# Side-chain swaps in a nanobody against a DUF1508 protein

The target is a DUF1508 domain-containing protein from Sporomusaceae, possibly just one domain of it.

Target sequence: MDYQYQETVDWGIIKREWIAKTQGYMIVIEKHEEDRFTVKISLENSELVYYSYLTAHGKLTWGSLDEAKQFAFQQIIKLKNDRTSCSS

Starting nanobody, numbered sequentially along the chain: QVQLAETGGGLVQPGGARTLSCAASESKLSDYIVGWYRQAPGKPRELVAEINIFGTTYYGDSLKGRFTISRDNAANTVNLQMNNLAPEDTALYYCNALDPYDPRYPEYWGQGTQVTVSS

Co-folded model of the target and the binder:
């Protein structure tokens, strides 16, 4: 799964993201701090969001880019399996 | 459905240590983000420590260095080691589990275990 890194300026804040498209999904990983990453998963070419989240502490976060990538990969597998089960 | 049970509470002397344990009987805790929270009378519930599915830990701001969260996958528990306890640590301690893969992010809470630090 190949991620493309980008930086954008949003409201004067640098937004650091890794974006991948795979198996009909779009994955966006955002770095907030050195040890705080969030994951968003949506259908490719859609505004339908399957995963974007808050914990009781704000956002569901991961401690590294590698953790965030690993979580995203596993979540895609789960979403693909659920779609296959529901197609019948 | 996750059923959580906290153990290890009780009365402890100031400066003492205590380990709390959170166990699940019908679910593997290694699949969940697990946290310890506490609530003292008249105060809001606060995060003490959290451990994610990859083993990365997070601590409440005032608690670093005294408390350690860890997993014991063989025992299917998540433990909170508390050192150098003070009266301000007196609280009801709760275990919490969250399934990060369920888009509804269901959270499950234990009943809590009381820790009382007496002078």
């Amino acid at each position: 799964m190949d991620y493309q890194y980008q930086e954008t300026v949003d409201w004067g804040i640098i937004k650091r993201e890794w974006i991948a498209k795979t198996q009909g999904y779009m994955i966006v990983i955002e770095k907030h701090e050195e040890d705080r990453f969030t994951v968003k998963i949506s259908l490719e070419n859609s505004e339908l969001v399957y995963y974007s989240y808050l914990t009781a502490h704000g956002k569901l976060t991961w401690g590294s880019l590698d953790e965030a990538k690993q979580f995203a990969f596993q979540q895609i597998i789960k979403l693909k399996n659920d779609r296959t089960s529901c197609s019948s | 459905q996750v059923q959580l049970a906290e153990t290890g509470g009780g009365l402890v002397q100031p400066g003492g240590a205590r380990t709390l344990s959170c166990a699940a009987s019908e679910s593997k805790l290694s699949d969940y983000i697990v946290g310890w929270y506490r609530q003292a009378p008249g105060k809001p519930r606060e995060l003490v420590a959290e451990i994610n599915i990859f083993g990365t830990t997070y601590y409440g701001d005032s608690l670093k260095g005294r408390f350690t969260i860890s997993r014991d996958n063989a025992a299917n528990t998540v433990n909170l080691q508390m050192n150098n306890l003070a009266p301000e640590d007196t609280a009801l301690y709760y275990c919490n589990a969250l399934d990060p893969y369920d888009p509804r992010y269901p959270e499950y809470w234990g009943q809590g275990t009381q820790v009382t630090v007496s002078s």

Every structure and change in binding described here comes from computation, not measurement.

## 1. F54L

The binder's Phe54, in CDR2, rests against the target's Trp62 and the helix residues Glu67, Gln70 and Phe71. With F54L, the binder is expected to bind far less tightly than the starting design, which remains the current lead.

No reliable pose emerges, so the new contacts are unknown. Leucine is still hydrophobic, but it may be unable to replace a flat ring beside two aromatic neighbors.

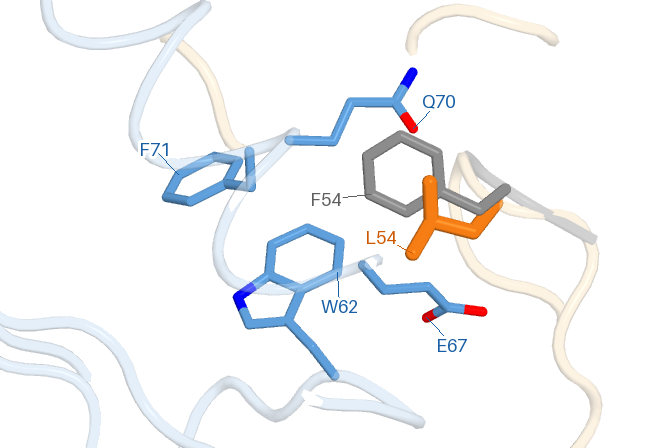
F54L laid onto the earlier pose near Trp62, Glu67, Gln70 and Phe71, with the old side chain gray, the new one orange and target residues blue. Here and below, any dashes link polar atoms that lie close in one sampled model; only those that persist from model to model count as bonds in the text.

## 2. Y101K

In CDR3, the binder's Tyr101 lies along the target helix at Phe71, Gln74, Gln75 and Lys78, and its backbone hydrogen-bonds to Gln75. The Y101K complex is predicted to be far weaker than that of the current lead.

Again the placement is uncertain. Lysine probably covers the helix less well than a ring does, and its charge may be repelled by the target's Lys78.

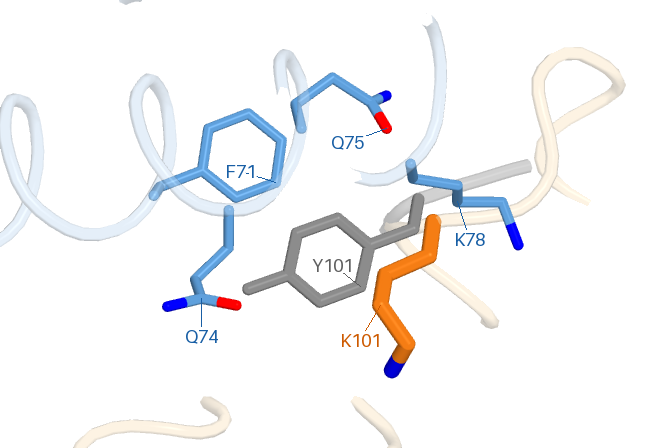
Y101K laid onto the earlier pose beside the target's Phe71, Gln74, Gln75 and Lys78.

## 3. F54N

This design puts a small amide in place of the binder's Phe54, the ring contacting the target's Trp62, Glu67, Gln70 and Phe71. After F54N, the computed affinity is much lower than the current lead's.

The model finds no convincing pose. A short polar side chain would likely leave the aromatic surfaces poorly covered.

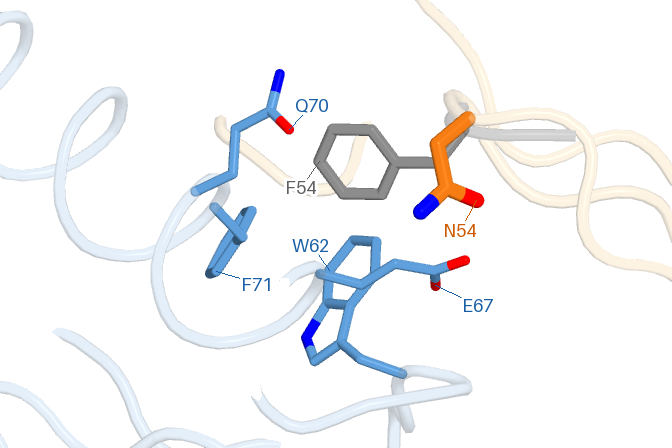
F54N laid onto the earlier pose beside the target's Trp62, Glu67, Gln70 and Phe71.

## 4. Y105F

The binder's Tyr105, in CDR3, sits against Tyr51, Tyr53 and Leu60 in a target loop. Computationally, the binder carrying Y105F compares favorably with the current lead and takes its place.

Phe105 keeps those partners and adds Ser52, Leu54 and Thr55, although the binder's Tyr101 loses its packing against Gln74. Burying a hydroxyl is costly without a good hydrogen-bond partner, so removing it may let the ring settle further into the loop.

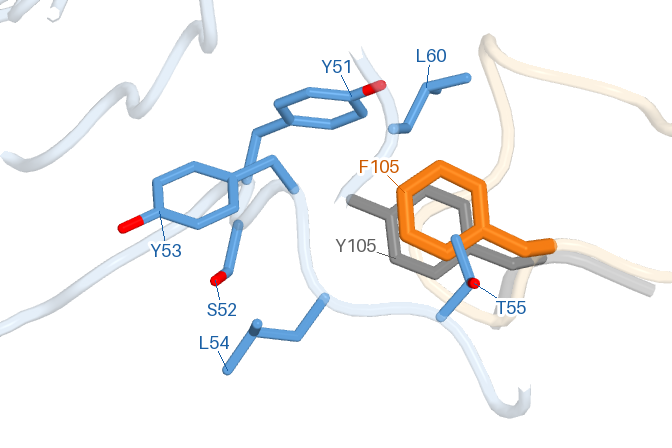
Y105F among the target's Tyr51, Ser52, Tyr53, Leu54, Thr55 and Leu60.

## 5. T56R

The binder's Thr56, in CDR2, hydrogen-bonds to the target's Glu67. Following T56R, the binder is predicted to bind about as strongly as before, and the Y105F design stays the current lead.

Arg56 forms a salt bridge with Glu67 and lies against it and Gly63. Elsewhere, the binder's Tyr101 gains contact with Gln75 while its Ile33 loses Leu60. The cost of desolvating and ordering a long, charged side chain may cancel the benefit of the salt bridge.

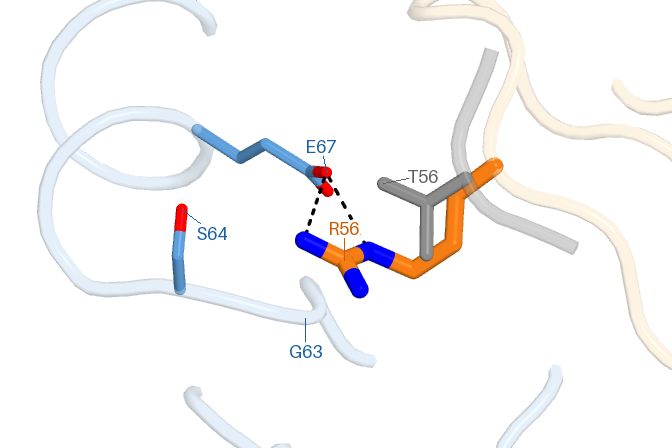
T56R beside the target's Gly63, Ser64 and Glu67.

## 6. T56S

Serine keeps the hydroxyl that the binder's Thr56 offers the target's Glu67, but lacks the methyl group. With T56S, the binder is expected to bind less tightly than the current lead.

The hydrogen bond survives, so the contacts do not explain the loss. Perhaps serine offers less surface to bury than either threonine or arginine.

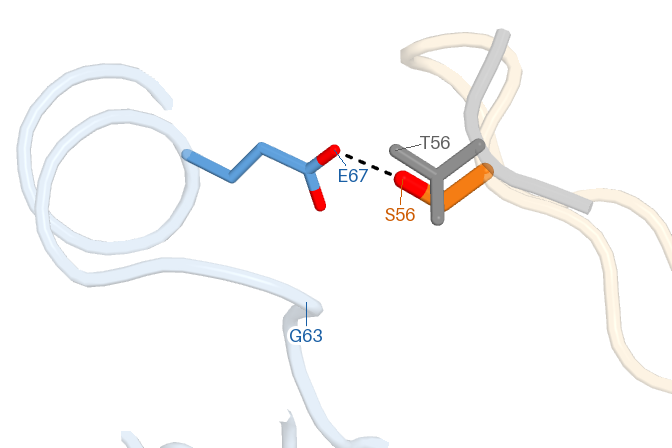
T56S beside the target's Gly63 and Glu67.

## 7. I33V

The binder's Ile33, in CDR1, leans on the target's Leu60, and valine is one carbon shorter. The I33V complex is modelled as tighter than the current lead's, so this swap is carried forward alongside Y105F.

Val33 only grazes Leu60, and the gains appear in CDR2. The binder's Thr56 now meets Gly63, while its Tyr58 contacts Asp35 and hydrogen-bonds to Thr61. Trimming one side chain may allow a neighboring loop to seat more closely.

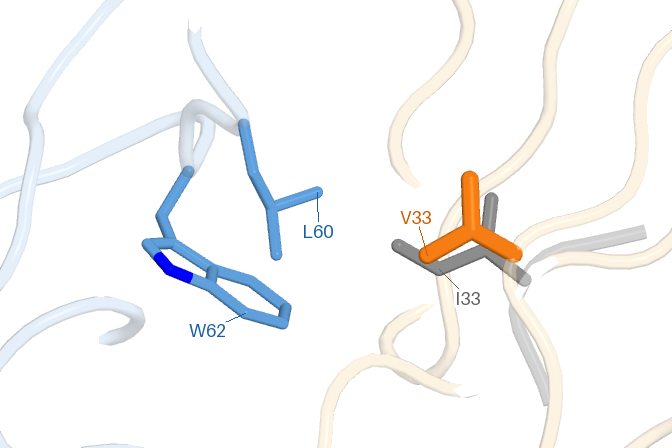
I33V near the target's Leu60 and Trp62.

## 8. Y58R

In the current lead, Tyr58 of CDR2 hydrogen-bonds to the target's Thr61 and the backbones of Asp35 and Gly63, and rests against Asp35 and Arg36. After Y58R, the predicted affinity is lower.

Arg58 merely brushes Lys59 and Thr61. The binder's Leu98 and Tyr101 gain some packing, but Thr56 loses Gly63, and the hydrogen bonds from Pro100 to Tyr51 and Tyr101 to Gln74 disappear. A flexible arginine apparently cannot replace a rigid ring holding a hydroxyl in position.

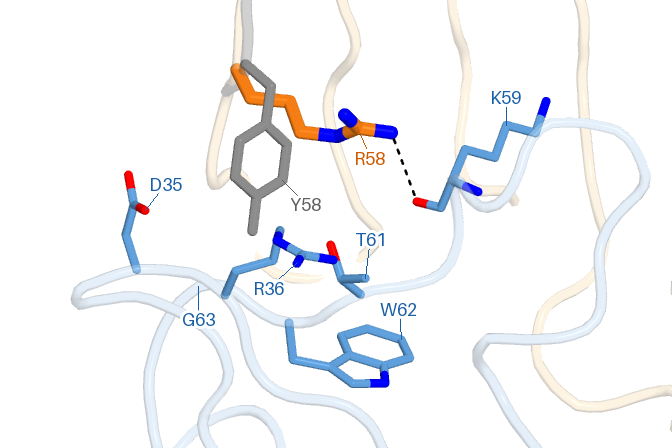
Y58R near the target's Asp35, Arg36, Lys59, Thr61, Trp62 and Gly63.

## 9. F54G

Glycine removes the whole side chain that the binder's Phe54 sets against the target's Trp62, Glu67, Gln70 and Phe71. Computationally, the binder carrying F54G compares very unfavorably with the current lead.

No dependable pose is found. The swap presumably leaves a gap and makes CDR2 more flexible.

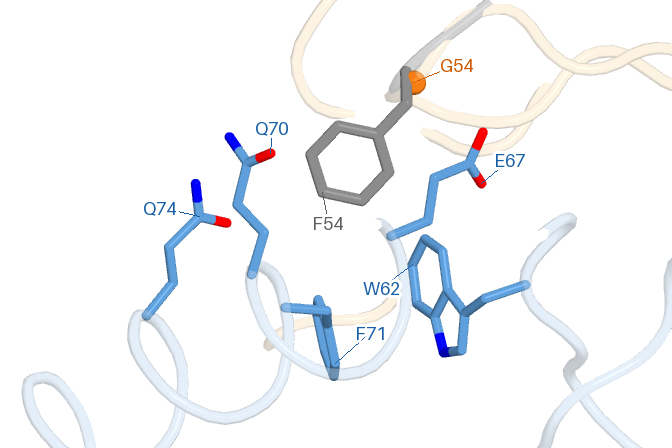
F54G laid onto the earlier pose near the target's Trp62, Glu67, Gln70, Phe71 and Gln74.

## 10. F54L

Leucine is now tried with I33V and Y105F present, where the binder's Phe54 still touches the target's Trp62, Glu67, Gln70 and Phe71. Following F54L, predicted binding is far weaker than for the current lead.

The pose is once more unresolved, suggesting that improvements elsewhere do not relieve the dependence on this ring.

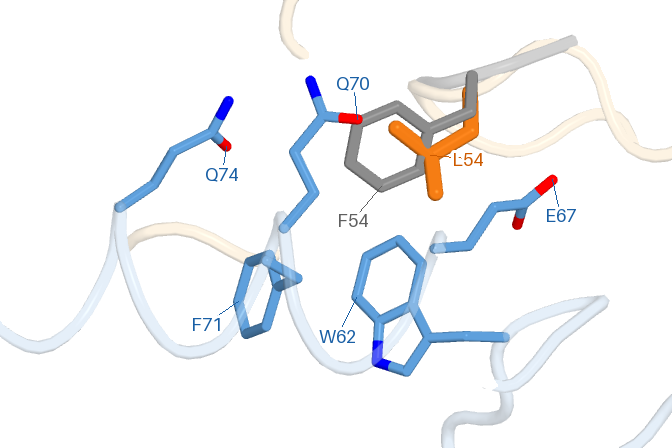
F54L laid onto the earlier pose near the target's Trp62, Glu67, Gln70, Phe71 and Gln74.

## 11. P103T

The binder's Pro103, in CDR3, sits against the target's Tyr51. With P103T, the binder is expected to bind much less tightly than the current lead.

Thr103 touches Tyr50 instead, and the interface shifts. The binder's Val33 and Tyr37 reach Lys59 and its Leu47 meets His57, while in CDR2, Asn52 loses packing with Trp62, Thr56 with Gly63 and Tyr58 with Asp35. Proline restricts the backbone, so it may hold CDR3 in a shape that lets both loops engage.

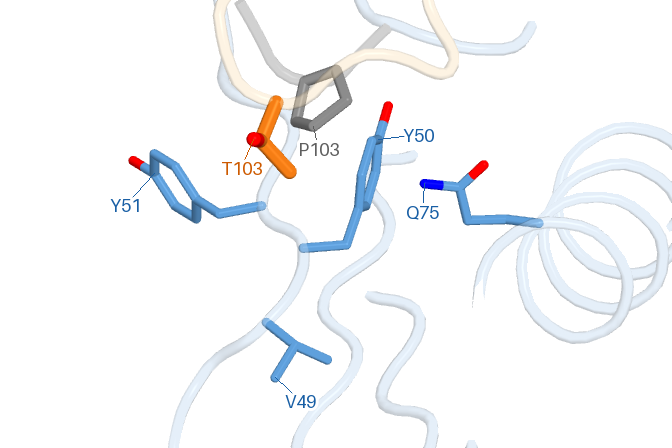
P103T near the target's Val49, Tyr50, Tyr51 and Gln75.

## 12. F105D

The binder's Phe105 contacts the target loop from Tyr51 through Thr55, plus Leu60. The F105D complex is predicted to be weaker than that of the current lead.

Asp105 keeps only a faint contact with Tyr53. The binder's Leu98 and Tyr101 gain packing, but its Thr56 loses Gly63 and its Trp109 loses His57. Together with Y105F, this suggests that the site prefers a broad nonpolar surface to a short, charged group.

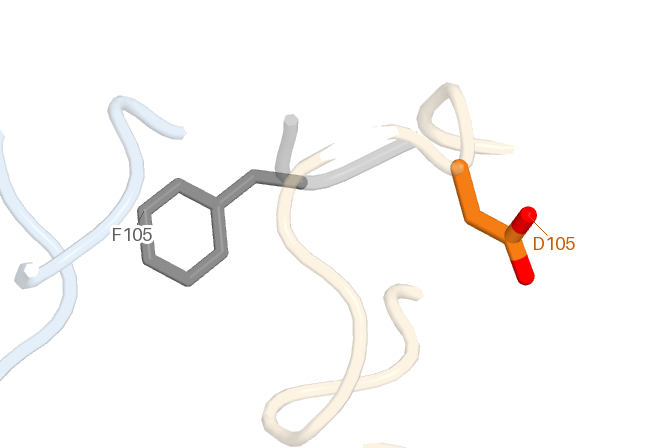
F105D with the old binder laid onto the new pose and no target residue close enough to be drawn.

## 13. E107L

The binder's Glu107, in CDR3, lies against the target's His57 and hydrogen-bonds to it. After E107L, the computed affinity is far lower than the current lead's.

Leu107 makes no lasting target contact. The binder's Tyr101 gains packing with Gln74 and Gln75, but its Phe54 and Pro100 both lose Phe71, and its Tyr58 loses the bond to Thr61. Leucine's side chain cannot hydrogen-bond, and losing that tether may unsettle the wider interface.

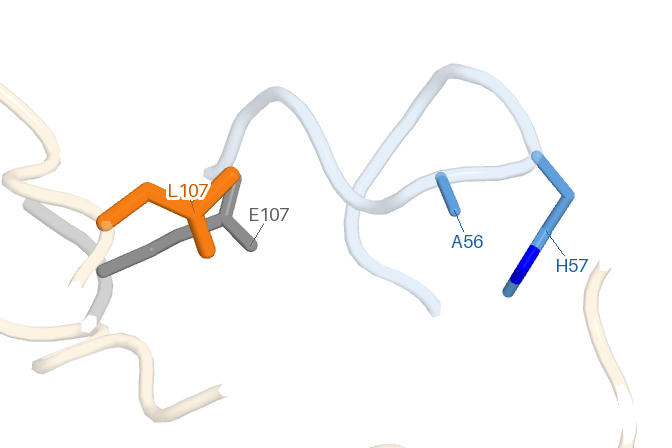
E107L near the target's Ala56 and His57.

## 14. F54W

Tryptophan offers a larger aromatic surface where the binder's Phe54 meets the target's Trp62, Glu67, Gln70 and Phe71. Computationally, the binder carrying F54W falls far behind the current lead.

Its placement cannot be trusted. The double ring may be too bulky, which would mean that size matters here as well as aromatic character.

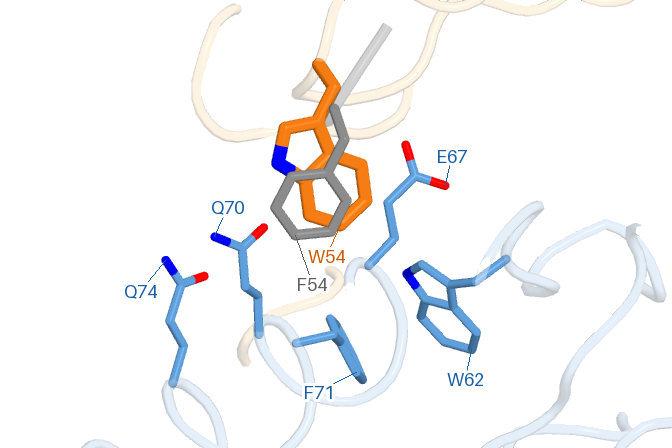
F54W near the target's Trp62, Glu67, Gln70, Phe71 and Gln74.

## 15. Y58L

Leucine replaces the binder's Tyr58, which contacts the target's Asp35 and Arg36 and hydrogen-bonds to Asp35, Thr61 and Gly63. Following Y58L, the binder is predicted to bind more weakly than the current lead.

Leu58 only skims Arg36, and the binder's Thr56 loses Gly63. As with arginine, the likely problem is the loss of tyrosine's combination of ring and hydroxyl.

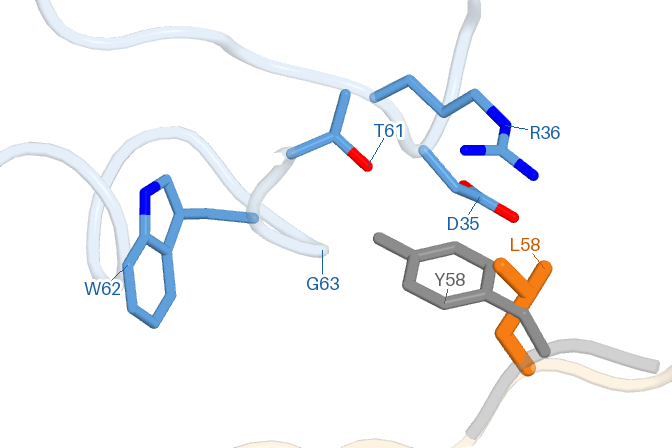
Y58L near the target's Asp35, Arg36, Thr61, Trp62 and Gly63.

## 16. F54H

Histidine puts a smaller, polar ring where the binder's Phe54 touches the target's Trp62, Glu67, Gln70 and Phe71. With F54H, the binder is expected to bind far less tightly than the current lead.

This swap also yields no credible pose. Taken together, the swaps here suggest a site that needs phenylalanine's size, flatness and nonpolar character at once.

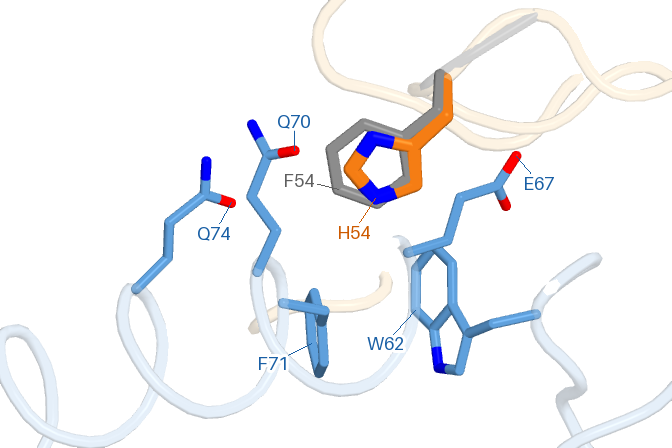
F54H laid onto the earlier pose near the target's Trp62, Glu67, Gln70, Phe71 and Gln74.

## What this target wants

The best design carries I33V+Y105F. It is predicted to bind far more tightly than the starting nanobody, and its interface is modelled with confidence.

Final sequence: QVQLAETGGGLVQPGGARTLSCAASESKLSDYVVGWYRQAPGKPRELVAEINIFGTTYYGDSLKGRFTISRDNAANTVNLQMNNLAPEDTALYYCNALDPYDPRFPEYWGQGTQVTVSS

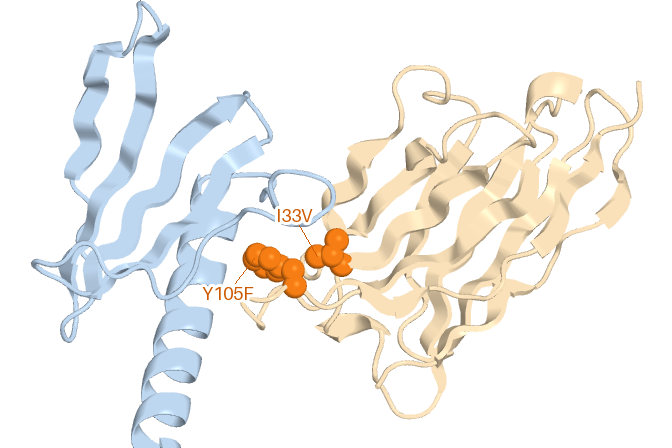
The whole final complex, with the target pale blue, the binder pale orange and the I33V and Y105F side chains as orange spheres.

The predictions favor an interface carried by aromatic residues in the binder's CDR2 and CDR3. Phe54 sits between the target's Trp62 and its helix, and tolerates none of the replacements tried. Tyr101 covers the helix from Phe71 to Lys78, while Phe105 fits the loop around Tyr51 and Leu60 better than tyrosine or aspartate does.

Around these rings, the models favor well-placed polar groups on the binder: Tyr58 for the target's Asp35, Thr61 and Gly63, Glu107 for His57, and threonine or arginine at 56 for Glu67. They also prefer proline at 103 and the smaller valine at 33, probably for how the loops sit.

The predictions argue against changing Phe54, putting lysine at 101 or aspartate at 105, shrinking Thr56 to serine, replacing Pro103 with threonine, or giving up the hydrogen bonds of Tyr58 and Glu107.